Target, a thioesterase domain-containing protein from Pezizomycotina (possibly one domain of it): MRRNSPIYEFLLSDILLVSASKGVVTARLPVKLCHLNSKGTLHGTVSACLTDWAGGLAIATHGREKTGVSTDIHTTFLSTAKEGDVLEIEGRTDKVGGTLAFTSVEIRKVGEDGASGVVAMGSHTKYVKQ

Starting nanobody (VHH), numbered sequentially rather than by an antibody scheme: QVQLQESGGGLVQAGGSLRLSCAASGHTFRTQAMGWFRQAPGKEREFVGAIIVLIGRTSYADSVKDRFTISRDNAKNTVYLEMNNLKPEDTAVYYCAAANRLILSPSQQGSADYWGQGTQVTVSS

This is the structural model for those sequences.
Amino acid sequence: MRRNSPIYEFLLSDILLVSASKGVVTARLPVKLCHLNSKGTLHGTVSACLTDWAGGLAIATHGREKTGVSTDIHTTFLSTAKEGDVLEIEGRTDKVGGTLAFTSVEIRKVGEDGASGVVAMGSHTKYVKQ
Amino acid sequence: QVQLQESGGGLVQAGGSLRLSCAASGHTFRTQAMGWFRQAPGKEREFVGAIIVLIGRTSYADSVKDRFTISRDNAKNTVYLEMNNLKPEDTAVYYCAAANRLILSPSQQGSADYWGQGTQVTVSS
């Protein structure tokens, strides 16, 4: 039916791809009201969505045409973010085999260095056999 | 700040092929995505396909998948739409669009920041 996900369109419409090379993508997402939970902090589903999205995009830098299907997505929530923060997302392929591709994702707040700036970390494994 | 110029439109018989070009000029370094929309008489403008500038990944509307191909010539700042096996229902004005963000879709036509003037494609039966 369509090439874009409504979930990506809703949550990630303002995402900016900052750089890309084989196996690594970096993006930025300003945190807006639609990203917040009822307590006014970044909703965990946004971090999970970014783990899903960035892992898939990192695999795409290897030139594969078919997207494959996810076998697992794991997100560890380490700190919060608020409206007005800018998230920086790095997706990286750890291994791309004939059958499976393994990716890691790190989400941080721009301007906060070290471990205290890490909002979430995740992994995303896809079945990529063509 | 980004100007888009389409070319390559015209009249073609059903089953034929046509290649559209969209040359971009101006401040193109912020452009995240470029793509094509089309509007047939009496219908809403619809998404045809798009390309992510940095990685070259393409996406297409289902109605044109496997018949249309988008490519980009980075040296010429030009995006192409190669249309094969054309059908009368492909008749439309084709618009090039560019966005400073990644998502171009029919549900978010406002996501495009720049539009070309359009080029007419007519497919006769």

The site combined the target's N-terminal stretch, including acidic Glu9 and Asp14, with a hydrophobic patch formed by strand residues Leu16 and Leu17 and helix residues Trp53, Leu57 and Ala60. At the start, the nanobody's CDR1 and CDR2 covered much of that patch, while CDR3 reached Glu9, Asp14, Leu17 and Trp53. All structures and binding effects here were predicted by computation, not measured in a laboratory.

The first design combined Ile55 to Val and Arg57 to Asp in CDR2 with Ser105 to Gly in CDR3, and was expected to reduce affinity sharply. Ile55 had rested against target Leu57 and Arg57 against target Ala60, while Ser105 had hydrogen-bonded to Glu9. The variant could not be placed reliably, so no new contacts could be read and no single substitution blamed.

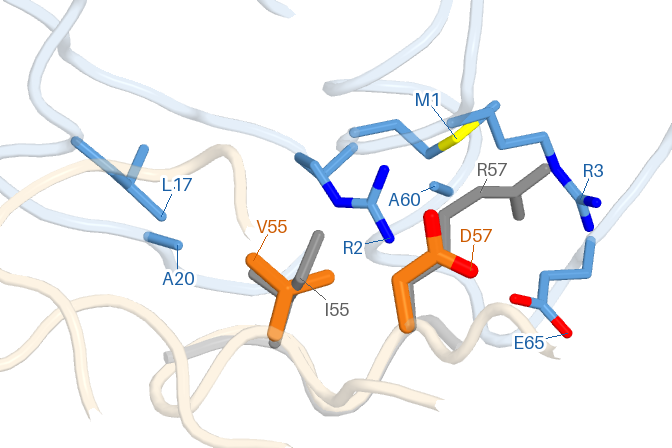
Arg57 to Asp and Ile55 to Val near target Arg2, Leu17, Ala60 and Glu65, with old side chains in gray, new ones in orange and target residues in blue. Each close-up shows one of several predicted models, with close polar atoms joined by dashes; some don't hold up in repeat predictions, and the text doesn't count them.

Arg57 to Asp, together with Ile103 to His and Leu104 to Met in CDR3, was expected to reduce affinity. Ile103 had lain against target Glu9, and Leu104 had only grazed Asn4. Again the binding mode was uncertain. Asp57 was common to both designs, and a short carboxylate may be a poor replacement for arginine's long arm over Ala60, but it was never tested alone.

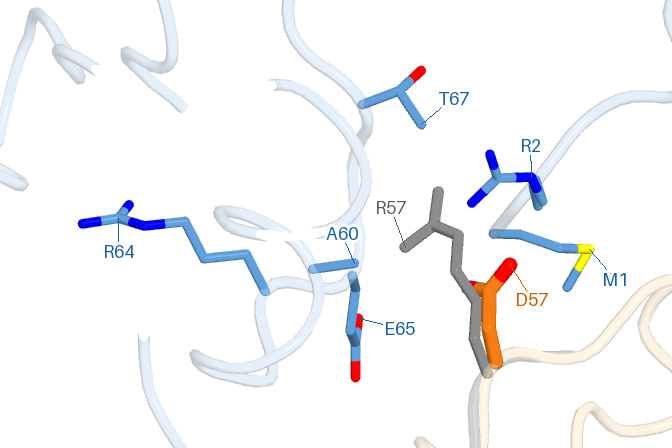
Arg57 to Asp, with target Arg2, Ala60, Arg64 and Glu65.

Ile55 to Val, along with Leu102 to Ala and Ser111 to Arg in CDR3, was expected to enhance affinity greatly. The nanobody shifted on the target. Val55, though smaller, touched Ala60 and Thr61 as well as Leu57. Ala102 gave up the leucine's contacts with Leu17 and Trp53 and made a backbone-to-backbone hydrogen bond with Ile15. Arg111 formed a salt bridge with Asp14, where the serine had made no lasting contact.

Elsewhere, the binder's Phe47 met target Asn4, Leu54 met Ala20 and Arg57 met Gly56, while Arg101 lost its salt bridge to Asp14 and Gln32 its contact with Leu16. The smaller side chains may have let the loops settle differently, though this result could not apportion credit. All three substitutions were carried into the working design.

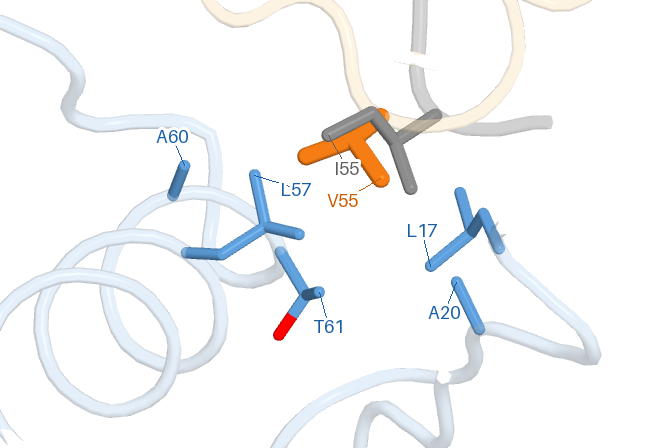
Ile55 to Val, with target Leu17, Leu57, Ala60 and Thr61.

Ala112 to Ile, also in CDR3, was expected to enhance affinity and joined the working design. Neither side chain touched the target consistently, so the contacts did not explain the gain. The larger, branched residue might have steadied the loop next to Arg111.

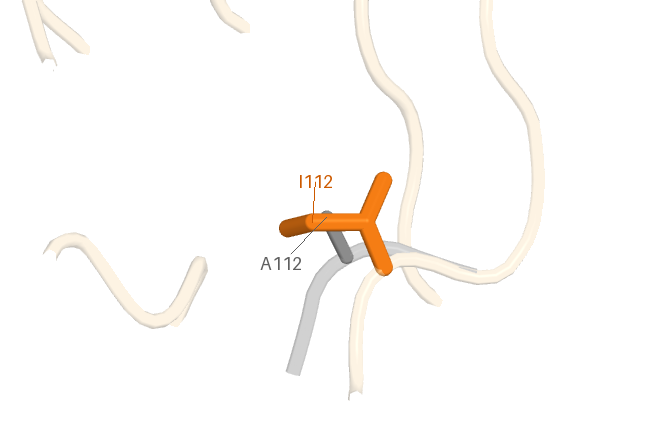
Ala112 to Ile, with no target residue close enough to be drawn.

With Arg101 to Lys, Pro106 to Ser and Arg111 to Trp, all in CDR3, affinity was expected to fall steeply. Arg101 had leaned on target Asp14, and Pro106 on Asn4 and Glu9. Arg111 had touched Ser13 and paired with Asp14, despite the like charge of target Lys32 nearby. No dependable complex emerged. Tryptophan cannot make that salt bridge and serine lacks proline's rigidity, so there was more than one plausible cause.

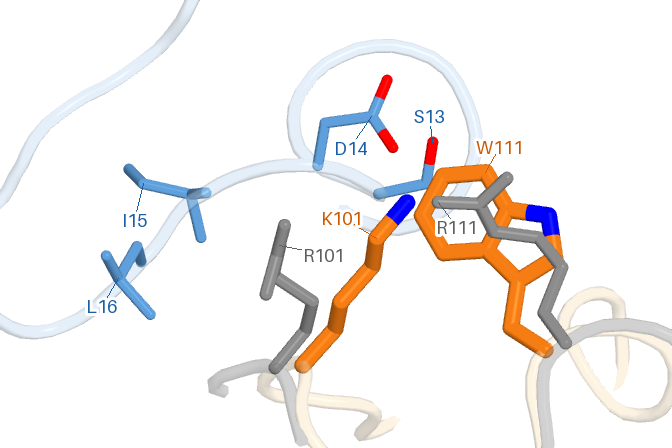
Arg111 to Trp and Arg101 to Lys, overlaid on the earlier design's pose, with target Ser13, Asp14 and Leu16.

Val55 to His and Thr58 to Asn in CDR2, plus Ser107 to Ile in CDR3, were expected to reduce affinity greatly. Val55 had sat against target Leu57 and Ala60, Thr58 had just brushed Arg2, and Ser107 had hydrogen-bonded to Glu9 through both backbone and side chain. The variant's position was unresolved. A polar ring on a hydrophobic patch and the loss of a hydroxyl beside a carboxylate could each have contributed.

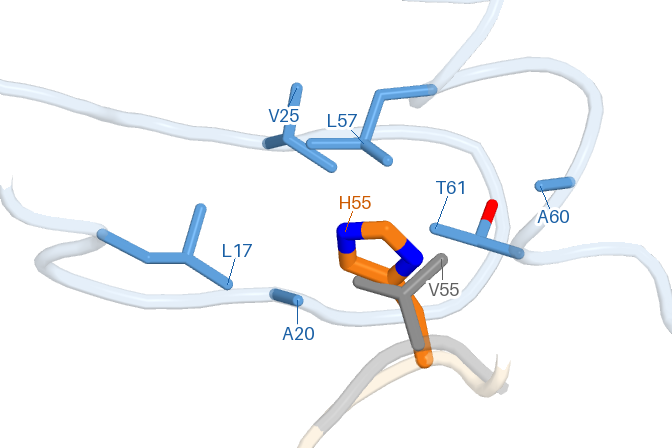
Val55 to His, overlaid on the earlier design's pose, with target Leu17, Leu57, Ala60 and Thr61.

The combination of Arg57 to Gly, Thr58 to Phe and Arg101 to Trp was expected to reduce affinity severely. Arg57 had stretched across target Gly56, Leu57 and Ala60, a surface that glycine has no side chain to cover. The other substitutions put bulky rings where Thr58 had skimmed Arg2 and Arg101 had met Asp14. Without a trustworthy pose, these possible costs could not be separated.

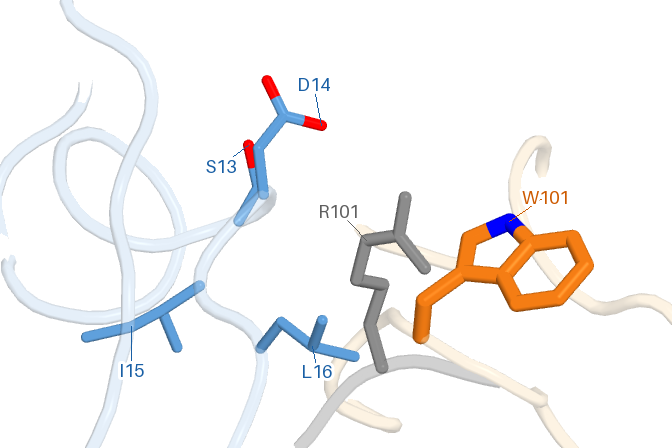
Arg101 to Trp, overlaid on the earlier design's pose, with target Ser13, Asp14 and Leu16.

Ser105 to Val alone was expected to reduce affinity. Valine touched target Glu9 and Ser13 but could not keep the serine's hydrogen bond to Glu9. The binder's Ser107 also lost its backbone hydrogen bond to that glutamate, although Ile103 gained contact with it. A branched side chain here may have disturbed how the neighboring backbone approached Glu9.

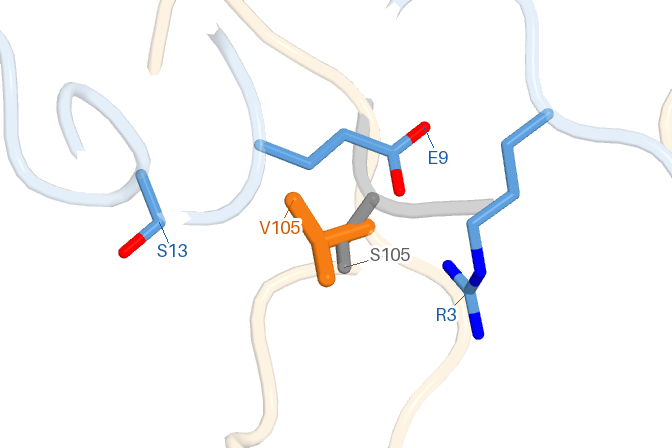
Ser105 to Val, with target Arg3, Glu9 and Ser13.

Arg111 to Ser, restoring the starting residue, was expected to reduce affinity markedly. Serine has neither the reach nor the charge for the salt bridge with target Asp14, and the variant had no well-defined placement. As a lone substitution, it showed that the working design relied on Arg111, probably for that charge pairing.

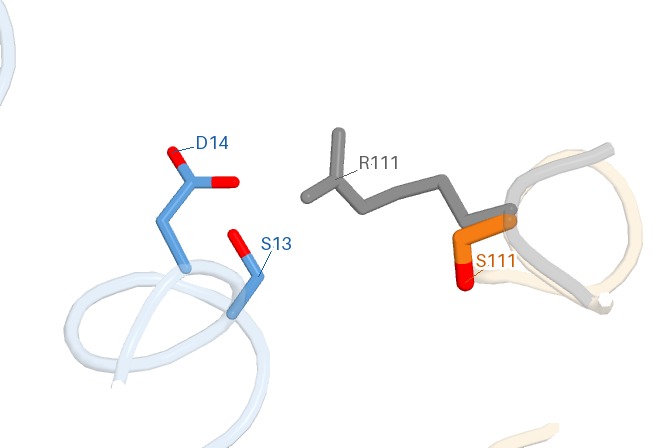
Arg111 to Ser, overlaid on the earlier design's pose, with target Ser13 and Asp14.

For Arg101 to Gly, the expectation was a large reduction in affinity. Arg101 had been touching target Asp14 without a salt bridge at this stage, yet its removal left the binding mode undetermined. It may have supplied positive charge near the aspartate, and glycine may also have loosened CDR3.

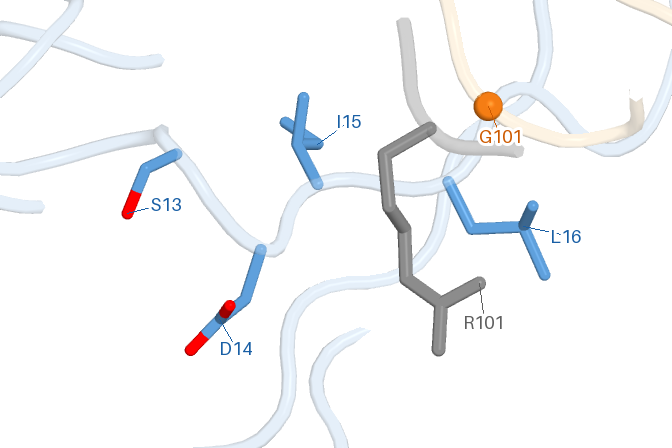
Arg101 to Gly, with target Ser13, Asp14 and Leu16.

Arg57 to Leu, Arg101 to Val and Ile103 to Trp were together expected to reduce affinity greatly. The binder's new leucine only brushed target Leu57, Ala60 and Glu65. Val101 touched Leu16 instead of Asp14, and Trp103 touched Tyr8 instead of Leu12. The framework lost the backbone hydrogen bond from Tyr60 to target Arg2 and the salt bridge from Asp62 to target Arg3, and Pro106 left Glu9. The new hydrophobic contacts apparently did not make up for those lost.

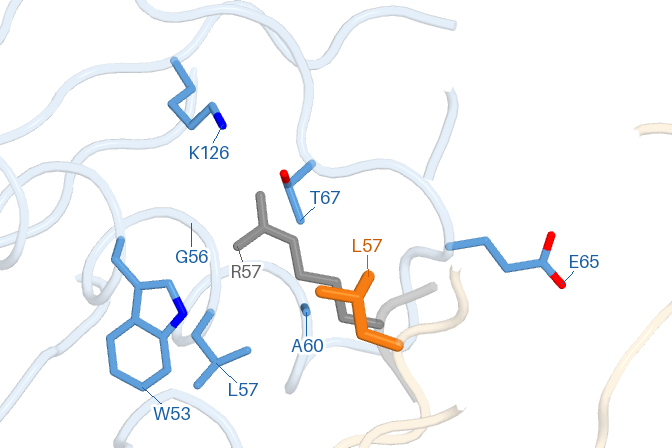
Arg57 to Leu, with target Gly56, Leu57, Ala60, Glu65 and Lys126.

Gln32 to Ser in CDR1 was expected to reduce affinity sharply. The glutamine had lain along target Leu16 and Leu17 and hydrogen-bonded to the backbone of Leu17. Serine is also polar but was probably too short to do either job, and no convincing complex was predicted.

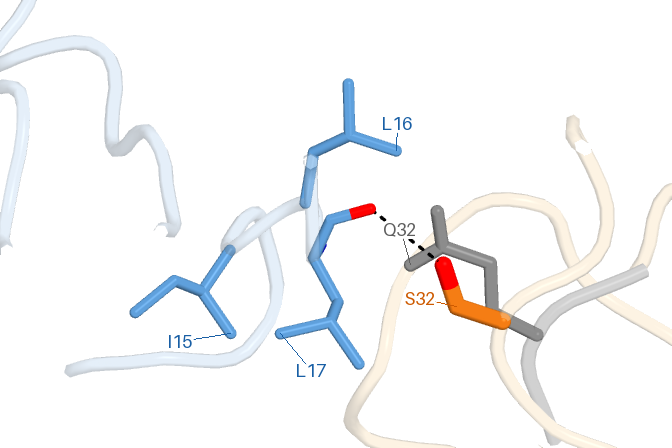
Gln32 to Ser, with target Ile15, Leu16 and Leu17.

Ser107 to Gly was expected to reduce affinity. The backbone hydrogen bond to target Glu9 survived, but the side-chain one disappeared, as did Pro106's contact with Glu9. The binder's Ile103 gained contact with Ile15, and Gln108 with Glu9. The net loss suggested that the hydroxyl at 107 was a useful partner for the carboxylate.

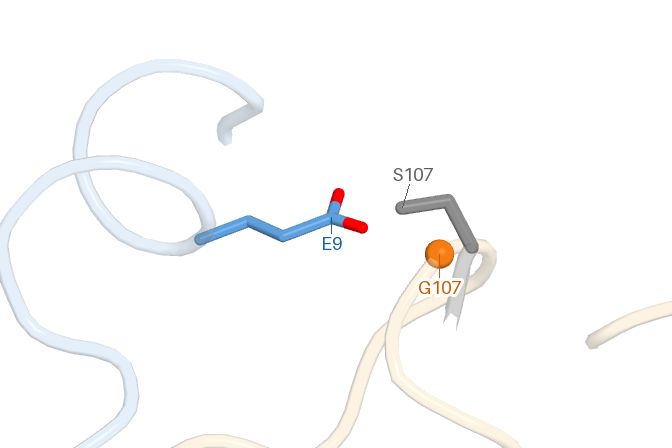
Ser107 to Gly, with target Glu9.

Ser105 to Gly, this time alone, was expected to enhance affinity and entered the working design. Glycine gave up the hydrogen bond and made only glancing contact with target Glu9, and Pro106 lost touch with that residue. However, the binder's Ile103 now also nestled against Tyr8, Glu9 and Ile15. Taken with the valine result, this suggested that room or backbone freedom at 105 mattered more than the hydrogen bond. Both Gly105 and Val55 had been in the first design, which cast further suspicion on Asp57, although the background differed.

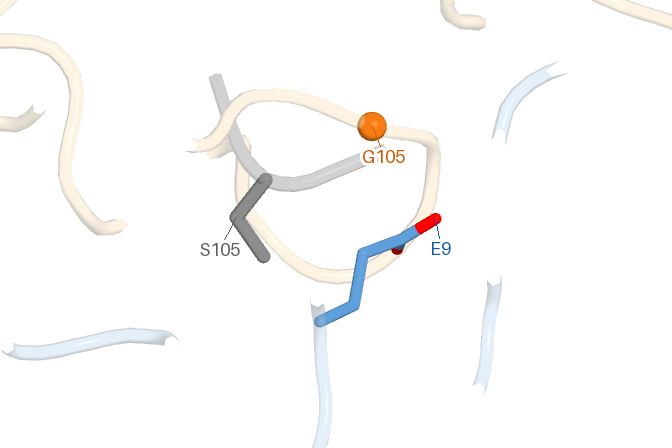
Ser105 to Gly, with target Glu9.

Leu54 to Ile in CDR2 was expected to leave affinity about the same. The side chain traded contact with target Leu17 for contact with Ala20, apparently an even hydrophobic exchange. The working design kept Leu54.

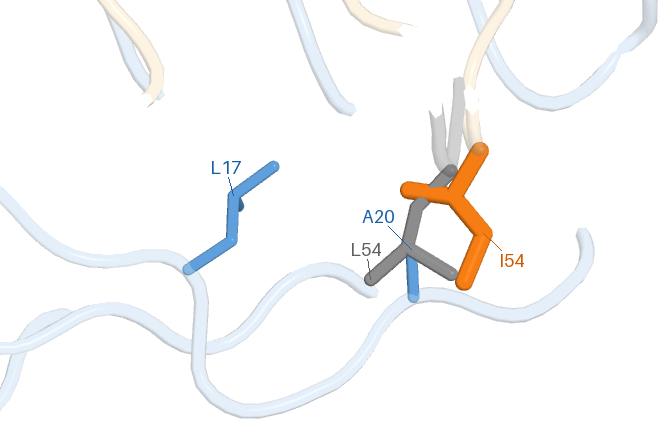
Leu54 to Ile, with target Leu17 and Ala20.

The best design overall carried Ile55 to Val, Leu102 to Ala, Ser105 to Gly, Ser111 to Arg and Ala112 to Ile. Its interface was predicted with confidence, and its expected affinity was far above that of the start.

Final sequence: QVQLQESGGGLVQAGGSLRLSCAASGHTFRTQAMGWFRQAPGKEREFVGAIIVLVGRTSYADSVKDRFTISRDNAKNTVYLEMNNLKPEDTAVYYCAAANRAILGPSQQGRIDYWGQGTQVTVSS

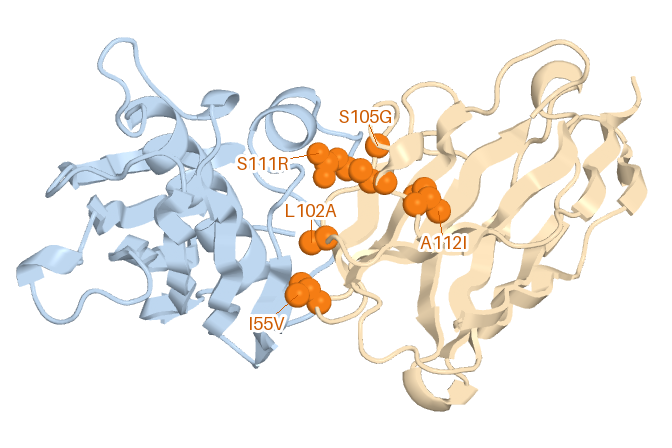
The whole final complex, with the target in pale blue, the binder in pale orange and side chains that differ from the start as orange spheres.

For this target, the predictions favored long, positively charged side chains at binder positions 101 and 111, both of which formed salt bridges with Asp14 in the final model. They favored glutamine at 32, long enough to reach the backbone of target Leu17, and serine at 107 to hydrogen-bond with Glu9. Glycine suited 105, with Ile103 lying among target Tyr8, Glu9, Leu12, Ile15 and Trp53. Isoleucine at 112 helped without a visible contact.

On the hydrophobic patch, the predictions supported leucine or isoleucine at 54 and, less directly, valine at 55, alanine at 102 and arginine spanning the helix from 57. The framework contributed too, with Phe47, Tyr60 and Asp62 holding the target's N-terminal residues. The clearest things to avoid were shortening the side chains at 32, 101, 107 or 111 and putting a branched one at 105. Replacing Arg57 and introducing large aromatic rings also fared poorly, though only ever in combination with other substitutions.